Target, a DUF5655 domain-containing protein: MTLEHFFQDFPQSFSLFTAVEEALKALGPSTMKVTKSQIAYHYGKPFAYVWVPARYQRGITAPLVISIPLSYRDGTVRWKEVYQVRNHVIMHHKELWSSEDLAQTLLELLQTTYQALRKGRA

Starting antibody Fv: VH: QVQLVQSGAEVKKPGASVKVSCKASGYTFTRAFMHWVRQAPGQGLEWIGYIYPKYGIAYYNQKFKNRVTMTRDTSTSTAYMELSRLRSEDTAVYYCARTSTGIGKLSDALDIWGQGTTLTVSS VL: DIQMTQSPSSLSASVGDRVTITCKASQSVSIGGRNFLNWYQQKPGKAPKLLIYAASRLASGVPSRFSGSGSGTDFTLTISPVQAEDFATYYCQQMYKTPYTFGAGTKLELK

Here is the predicted structure of the unmutated complex.
Amino acid sequence: MTLEHFFQDFPQSFSLFTAVEEALKALGPSTMKVTKSQIAYHYGKPFAYVWVPARYQRGITAPLVISIPLSYRDGTVRWKEVYQVRNHVIMHHKELWSSEDLAQTLLELLQTTYQALRKGRA
Amino acid sequence: QVQLVQSGAEVKKPGASVKVSCKASGYTFTRAFMHWVRQAPGQGLEWIGYIYPKYGIAYYNQKFKNRVTMTRDTSTSTAYMELSRLRSEDTAVYYCARTSTGIGKLSDALDIWGQGTTLTVSS
Amino acid sequence: DIQMTQSPSSLSASVGDRVTITCKASQSVSIGGRNFLNWYQQKPGKAPKLLIYAASRLASGVPSRFSGSGSGTDFTLTISPVQAEDFATYYCQQMYKTPYTFGAGTKLELK
């Protein structure tokens, strides 16, 4: 699925996504996979997901959610939800209403987790 | 210096098409949305749509969806808006205007505008 | 579509006056304490110029005599004191939801 199709009915979500993409690409090399339900960023394994809540929920929703899989519970970012999805994987969800929600604490967390992937060995 | 320079005035007959250009300089063209806005004589401002130049993805105000096409050429940092099946009510000044994206950029306002392109549609 | 209603449509003022222009949205253009409301100034024959973004933040190079306030559906642009170069037309704009719409404008004229 292309980015154009993914965001076809969500132009405000696409506008905000471009800011999120710049932040994610500033971390370093990655691959982006666009599925029906989400956009996933990988460096060997997935480190960030971006999706549109309005696709699944009625009413007033955030234009985007970023979801970060971590092996621990992060306390530095104000998360909407934090769920353990399996052993050693805890999914952290943050609503993004504007580019201002790309707060320094979130950016620092992304940098730290991305650099851990770069340094990680099999 | 950030600058948007538009193509010159156009005079067209009803039923024709027009293609307006907007050349950007002083910033990374592919990292900012380009919007098009028009203003009929003595009237207010009307948003037509935007394009994101990196991907060439455009979104149009439904009022214009069947008549407008927005494109760009990233090698010349130039955005284009083509309006077809022109009518006398399309007589207006057409502006390009940008928003920026990225960390610390203004993304929720039209911060730089082109000088405008006057289109006159008359029989 | 979100309709933006400006008032008054025109007003007269002298240099030194305090002027207030209002903008009302047909639905909220604010969420989570963030306002998607901008103000522009336009002089005859010129392109609009950004004055205020996010309802209250001054754009680069805009004098502090311009200020913006409000949230939800009700917003205000204030000019105090009015200077000779401020006689122009002022537009509000929402960028909360497409199509991004403008108010009809408020013309500020010299008394």

The site has two parts. The heavy chain covers a helical face of the target that presents Leu3, Pro11, Phe14, Ser15 and Thr18, with acidic Glu21 and Glu22 at one end. The light chain reaches a neighboring patch around target Trp97, Ser98 and Glu100. Residues are numbered sequentially along each chain, not by an antibody scheme.

Nothing here is measured in a lab: every structure and every effect is a computed prediction. Each design is built on, and compared with, the best one so far, called the parent.

## Design 1: CDR-H3 and CDR-L2

With heavy-chain Gly102→Thr and light-chain Arg57→Lys in place, predicted binding is about the same as for the parent. Gly102 only grazes target Ala19 and Glu22, and threonine finds no lasting contact. Lys57 keeps the positive charge and the salt bridge to target Glu100. Neither edit is carried forward.

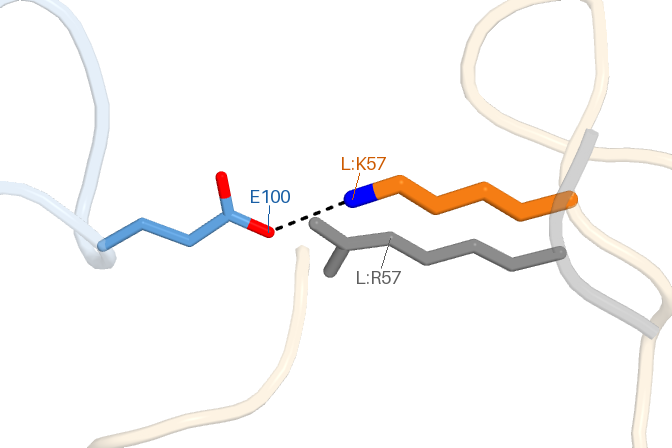
Light-chain Arg57→Lys beside target Glu100, with the old side chain gray, the new one orange and target residues blue. Dashes in these pictures mark polar contacts in a single prediction; the text goes by what most predictions agree on, which may be fewer bonds.

## Design 2: CDR-H2 and CDR-H3

For heavy-chain Tyr52→Asn and Asp108→His, predicted binding deteriorates sharply. In the parent, the Tyr52 ring lies against target Phe14 and Thr18, while Asp108 makes no regular contact. The variant cannot be placed reliably on the target, so its contacts are unknown. Losing the ring is a plausible cause, though an indirect effect of His108 cannot be excluded. The parent stays.

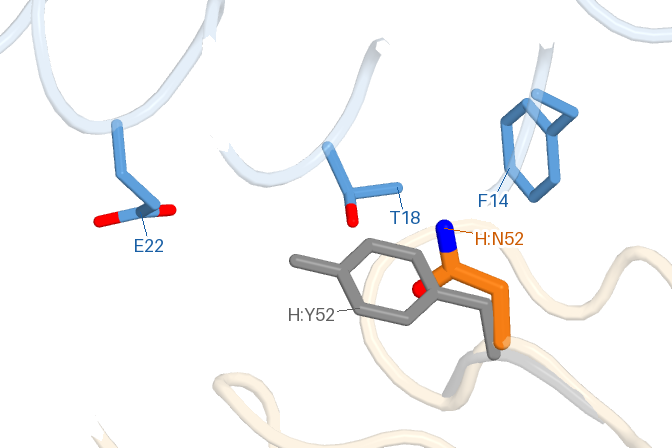
Heavy-chain Tyr52→Asn, laid onto the parent's pose, near target Phe14, Thr18 and Glu22.

## Design 3: CDR-H1 and CDR-H2

Pairing heavy-chain Phe33→Leu with Ile57→Asn is predicted to destabilize the complex greatly. In the parent, Phe33 covers target Phe14, Ser15 and Thr18, and Ile57 nestles against target Leu3, Glu4 and Phe14. The variant has no trustworthy pose. One edit removes a flat ring and the other puts a polar amide in largely nonpolar surroundings, so either could spoil the fit. Both are dropped.

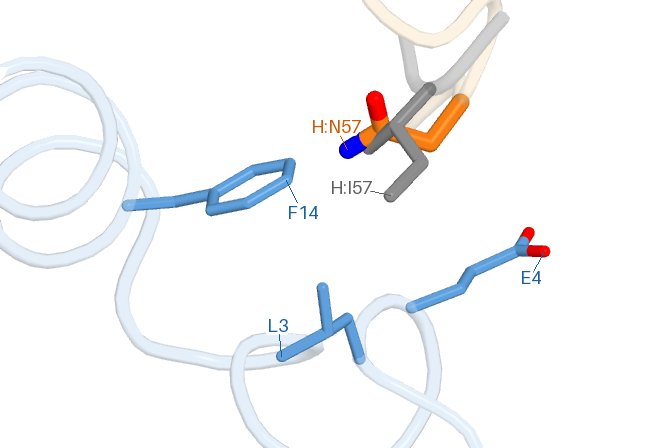
Heavy-chain Ile57→Asn beside target Leu3, Glu4 and Phe14.

## Design 4: two CDR-H2 tyrosines

With heavy-chain Tyr52→His and Tyr55→Thr in place, modelled binding is far weaker than for the parent. Tyr52 normally meets target Phe14 and Thr18, while Tyr55 rests on target Leu3 and Glu21 and hydrogen-bonds to the latter. Threonine is probably too short to do the same, but the variant's placement is uncertain and the two effects cannot be separated. Neither edit is kept.

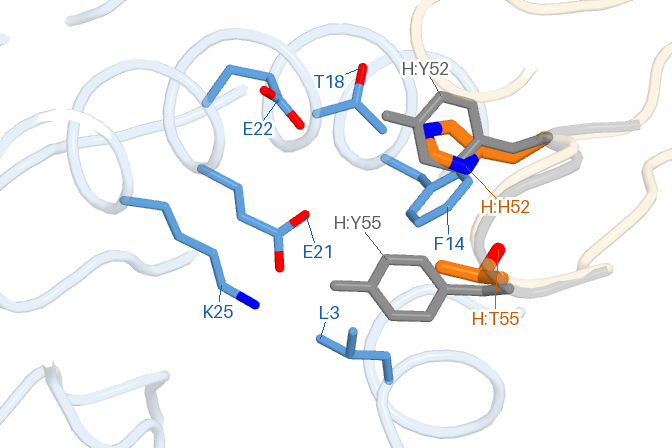
Heavy-chain Tyr52→His and Tyr55→Thr, laid onto the parent's pose, with target Leu3, Phe14, Thr18 and Glu21.

## Design 5: CDR-H1 and CDR-L3

For heavy-chain Phe33→Asp and light-chain Tyr96→Leu, computed binding deteriorates severely, and no dependable pose emerges. Aspartate puts a charge where a ring covered target Phe14, Ser15 and Thr18, and burying a charge is usually costly. Tyr96 hydrogen-bonds to target Gln12 through its backbone, which leucine could in principle also do. Suspicion therefore falls on position 33, without proof. The parent stands.

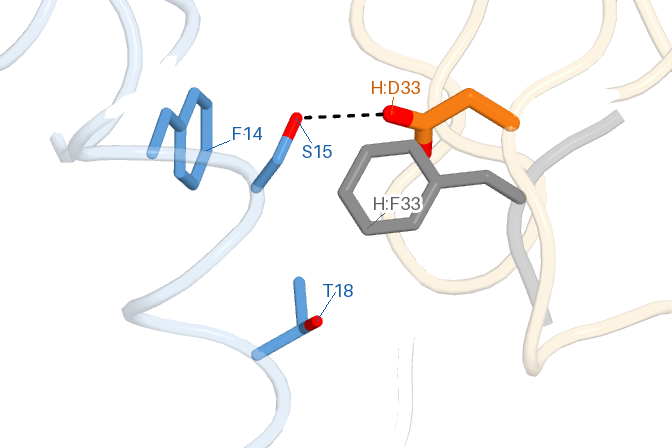
Heavy-chain Phe33→Asp beside target Phe14, Ser15 and Thr18.

## Design 6: heavy-chain 33 and 52

Combining heavy-chain Phe33→Ser and Tyr52→His destabilizes the modelled complex. His52 still lies against target Phe14 and Thr18, but Ser33 merely brushes target Ser15, which suggests that the missing phenyl ring is the larger problem. Elsewhere, heavy-chain Tyr50 and Tyr59 gain contacts, while light-chain Arg34 loses its salt bridge to target Glu100. Both edits are discarded.

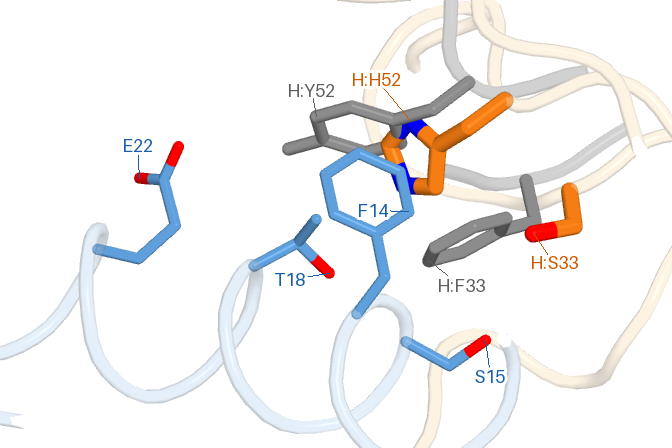
Heavy-chain Phe33→Ser and Tyr52→His with target Phe14, Ser15, Thr18 and Glu22.

## Design 7: heavy-chain 57

With heavy-chain Ile57→Val alone, predicted binding is much weaker than for the parent. Valine still touches target Glu4 and Phe14 but, being one carbon smaller, no longer reaches Leu3. That is a large penalty for so small a change, and it suggests that this hydrophobic spot needs filling completely. Ile57 stays.

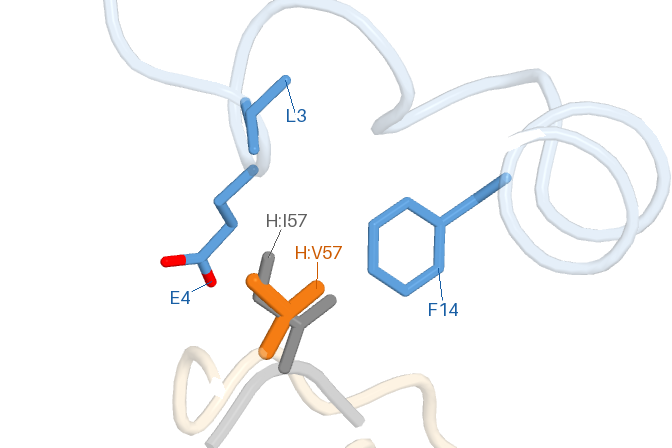
Heavy-chain Ile57→Val beside target Leu3, Glu4 and Phe14.

## Design 8: CDR-H3 and CDR-L1

For heavy-chain Ile103→Val and light-chain Gly32→Lys, predicted binding improves. Ile103 contacts target Ala23 and Leu107, whereas valine sits against Leu102 and Leu107. Lys32 leans on target Trp97, where glycine offered no side chain; lysine's long, positively tipped chain generally suits an aromatic ring. Either edit could supply the gain, which comes despite the loss of the hydrogen bond between light-chain Tyr96 and target Gln12. This design becomes the parent.

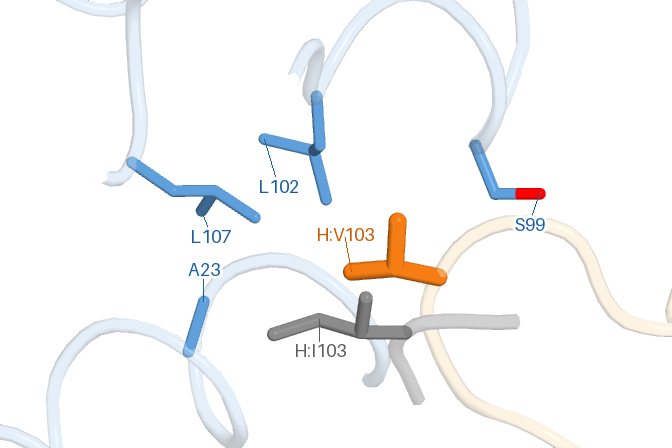
Heavy-chain Ile103→Val among target Ala23, Ser99, Leu102 and Leu107.

## Design 9: heavy-chain 33

Heavy-chain Phe33→Thr is predicted to destabilize the complex. Where the ring spanned target Phe14, Ser15 and Thr18, threonine only skims Thr18. Heavy-chain Tyr50 and Tyr59 now touch target Phe14, apparently without making up the difference, and light-chain Arg34 loses its salt bridge to target Glu100. As a lone edit, this shows that position 33 matters in its own right. Phe33 stays.

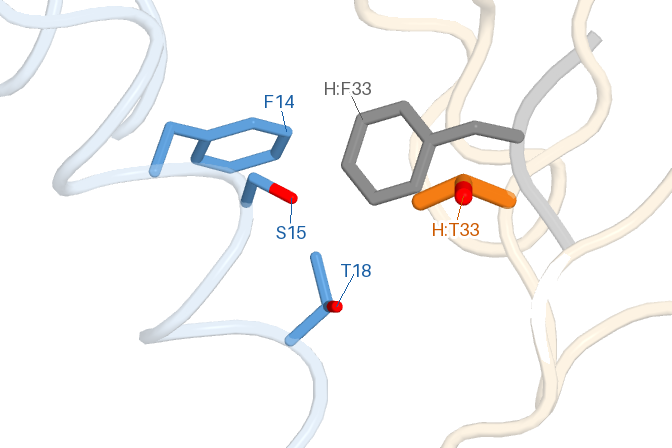
Heavy-chain Phe33→Thr beside target Phe14, Ser15 and Thr18.

## Design 10: light-chain 57

With light-chain Arg57→Lys on its own, expected binding is about the same as for the parent. Both residues form the salt bridge to target Glu100. As in design 1, the position appears indifferent to which of them supplies the charge. The parent keeps arginine.

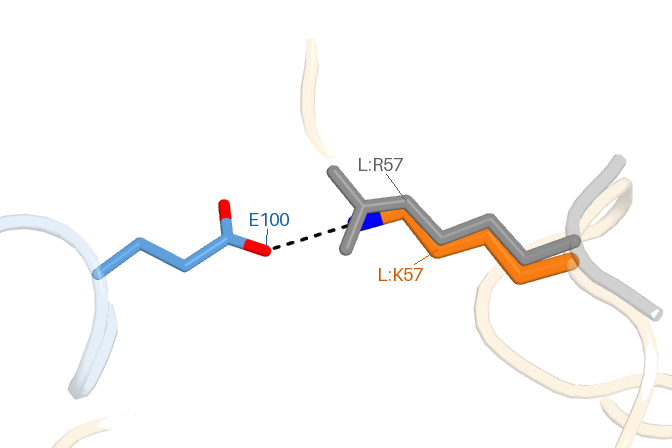
Light-chain Arg57→Lys beside target Glu100.

## Design 11: CDR-H1 and CDR-L1

For heavy-chain Arg31→Tyr and light-chain Lys32→Gly, predicted binding deteriorates steeply. Arg31 lies along target Glu22 and forms a salt bridge with it, whereas neutral tyrosine holds no stable contact. Returning position 32 to glycine also gives up the contact with target Trp97. Each part of the site loses an interaction, and their shares of the damage are unknown. Neither edit is kept.

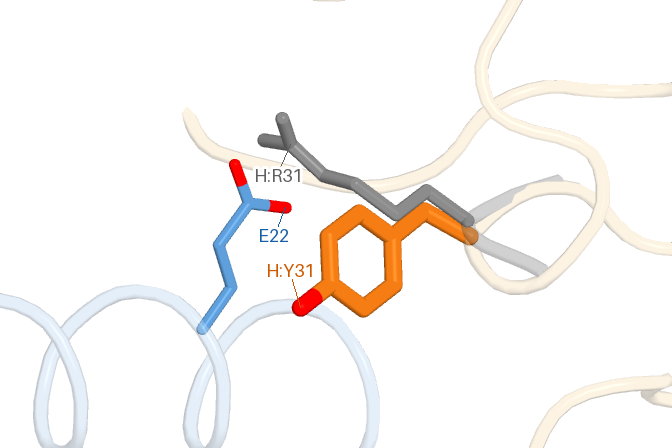
Heavy-chain Arg31→Tyr beside target Glu22.

## Design 12: heavy-chain 33 and light-chain 34

Together, heavy-chain Phe33→Arg and light-chain Arg34→Thr destabilize the computed complex. Arg33 touches and hydrogen-bonds to target Ser15 and Thr18, but misses Phe14. Thr34 rests against target Ser98, without arginine's hydrogen bond to it or the salt bridges to target Glu100 and Asp101. The new hydrogen bonds seem not to repay the combined loss of aromatic packing and charge pairing. The parent is retained.

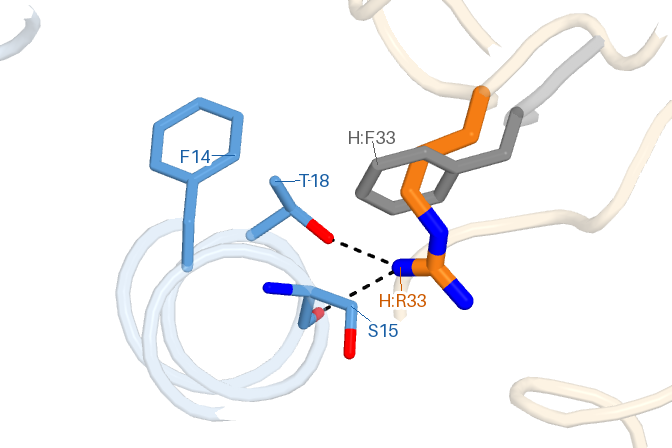
Heavy-chain Phe33→Arg beside target Phe14, Ser15 and Thr18.

## Design 13: light-chain 36

With light-chain Phe36→Trp in place, predicted binding is stronger than for the parent. Both rings sit against target Ser98, and nearby light-chain Arg34 now also presses on target Glu100. The larger indole may fill this space better and support the arginine, although the contacts change too little to be sure. Trp36 is carried forward.

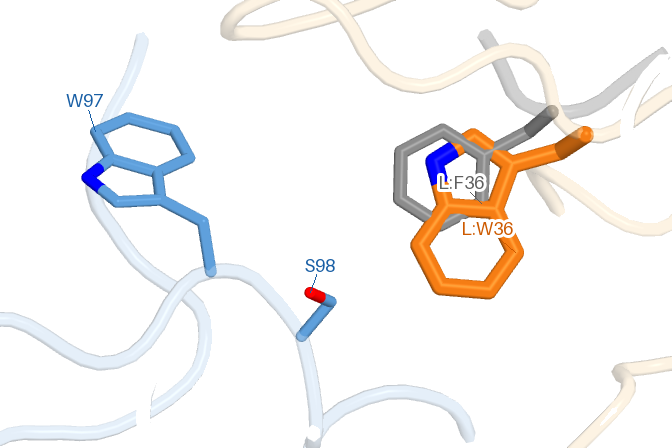
Light-chain Phe36→Trp beside target Trp97 and Ser98.

## Design 14: two CDR-H3 threonines

For heavy-chain Thr99→Lys and Thr101→Val, modelled binding improves. Thr99 has no consistent partner on the target, but the longer lysine hydrogen-bonds to target Ser15. Val101 touches target Thr18 more lightly than threonine did. Meanwhile, heavy-chain Tyr50 settles against target Pro11 and Phe14, and light-chain Arg34 keeps only its salt bridge to target Glu100. Lysine's reach is a plausible source of the gain, but neither edit is tested alone. Both enter the new parent.

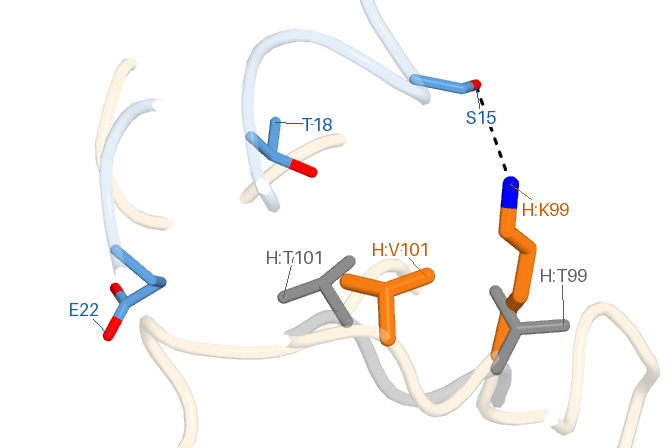
Heavy-chain Thr99→Lys and Thr101→Val with target Ser15, Thr18 and Glu22.

## Design 15: heavy-chain 101 and 106

Heavy-chain Val101→Ile with Leu106→Asp leaves the predicted stability of the complex essentially unchanged. Isoleucine makes fuller contact with target Thr18. Leu106 lies against target Glu100, while aspartate contacts Ser99 instead, perhaps avoiding a like charge. The edits may each be neutral or may cancel. Neither is adopted.

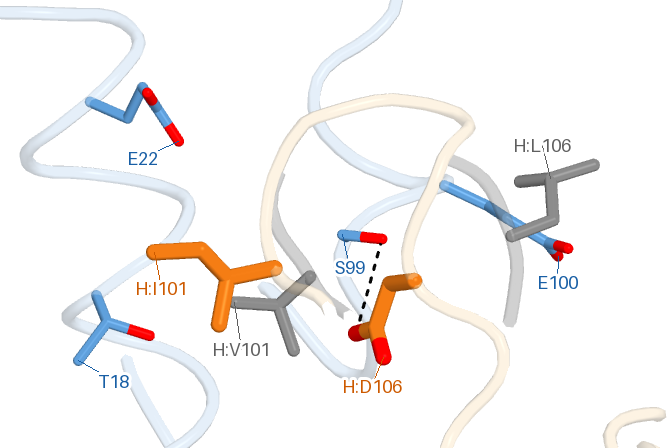
Heavy-chain Val101→Ile and Leu106→Asp with target Thr18, Glu22, Ser99 and Glu100.

## Design 16: heavy-chain 33 and 106

With heavy-chain Phe33→Tyr and Leu106→Phe in place, computed binding roughly matches the parent's. Tyr33 preserves the ring's contacts with target Phe14, Ser15 and Thr18 and adds hydrogen bonds to Thr18 and the helix backbone. Phe106 meets target Glu100 as leucine did. Heavy-chain Tyr59 gains contacts while Tyr50 loses its packing. The added hydrogen bonds bring no net benefit, possibly because they only replace bonds to water. The parent stays.

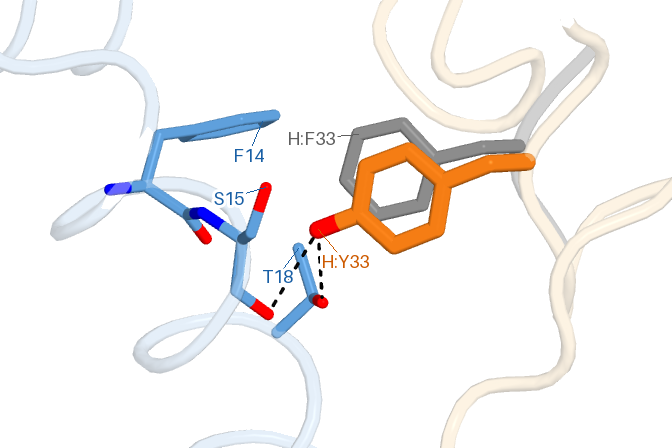
Heavy-chain Phe33→Tyr beside target Phe14, Ser15 and Thr18.

## Design 17: heavy-chain 59

For heavy-chain Tyr59→Val, predicted binding deteriorates. Valine still touches target Pro11, but neighboring heavy-chain Tyr50 loses its packing against target Pro11 and Phe14. The Tyr59 ring may therefore help hold Tyr50 in place as well as meet the target itself. The edit is dropped.

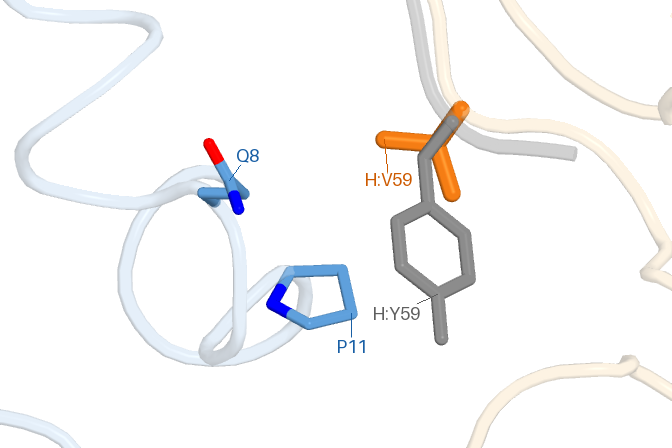
Heavy-chain Tyr59→Val beside target Gln8 and Pro11.

## The best design and what the target wants

Design 14 ranks highest, with predicted binding far better than that of the starting antibody. It carries heavy-chain Thr99→Lys, Thr101→Val and Ile103→Val, and light-chain Gly32→Lys and Phe36→Trp.

Its sequence: VH: QVQLVQSGAEVKKPGASVKVSCKASGYTFTRAFMHWVRQAPGQGLEWIGYIYPKYGIAYYNQKFKNRVTMTRDTSTSTAYMELSRLRSEDTAVYYCARKSVGVGKLSDALDIWGQGTTLTVSS VL: DIQMTQSPSSLSASVGDRVTITCKASQSVSIKGRNWLNWYQQKPGKAPKLLIYAASRLASGVPSRFSGSGSGTDFTLTISPVQAEDFATYYCQQMYKTPYTFGAGTKLELK

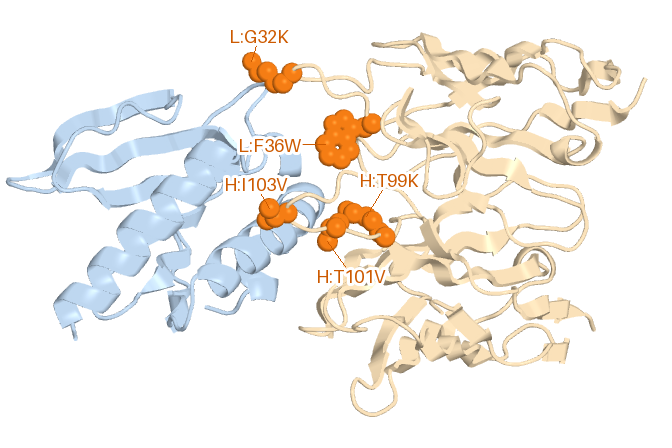
The whole final complex, with the target pale blue, the antibody pale orange and the side chains that differ from the start as orange spheres.

The predictions favor a close aromatic and hydrophobic fit around target Leu3, Pro11, Phe14 and Thr18. Single edits support phenylalanine at heavy-chain 33, isoleucine at 57 and tyrosine at 59, and tyrosine also appears acceptable at 33. Heavy-chain Tyr50, Tyr52 and Tyr55 complete this surface, though Tyr50 is never edited and the other two change only in paired edits.

Around that core, they favor positive side chains facing the target's acids: heavy-chain Arg31 at Glu22, the untested heavy-chain Lys54 at Glu21, and light-chain Arg34 and either arginine or lysine at light-chain 57 at Glu100. Tryptophan is preferred to phenylalanine at light-chain 36, against target Ser98. Heavy-chain Lys99 at target Ser15, heavy-chain Val103 at target Leu102 and light-chain Lys32 at target Trp97 each belong to a favorable pair of edits, while heavy-chain 101 and 106 appear more tolerant.

The predictions argue against replacing the core rings with nonaromatic residues, shortening heavy-chain Ile57, or removing the positive charges that face the glutamates. Extra hydrogen bonds should not be expected to make up for lost packing.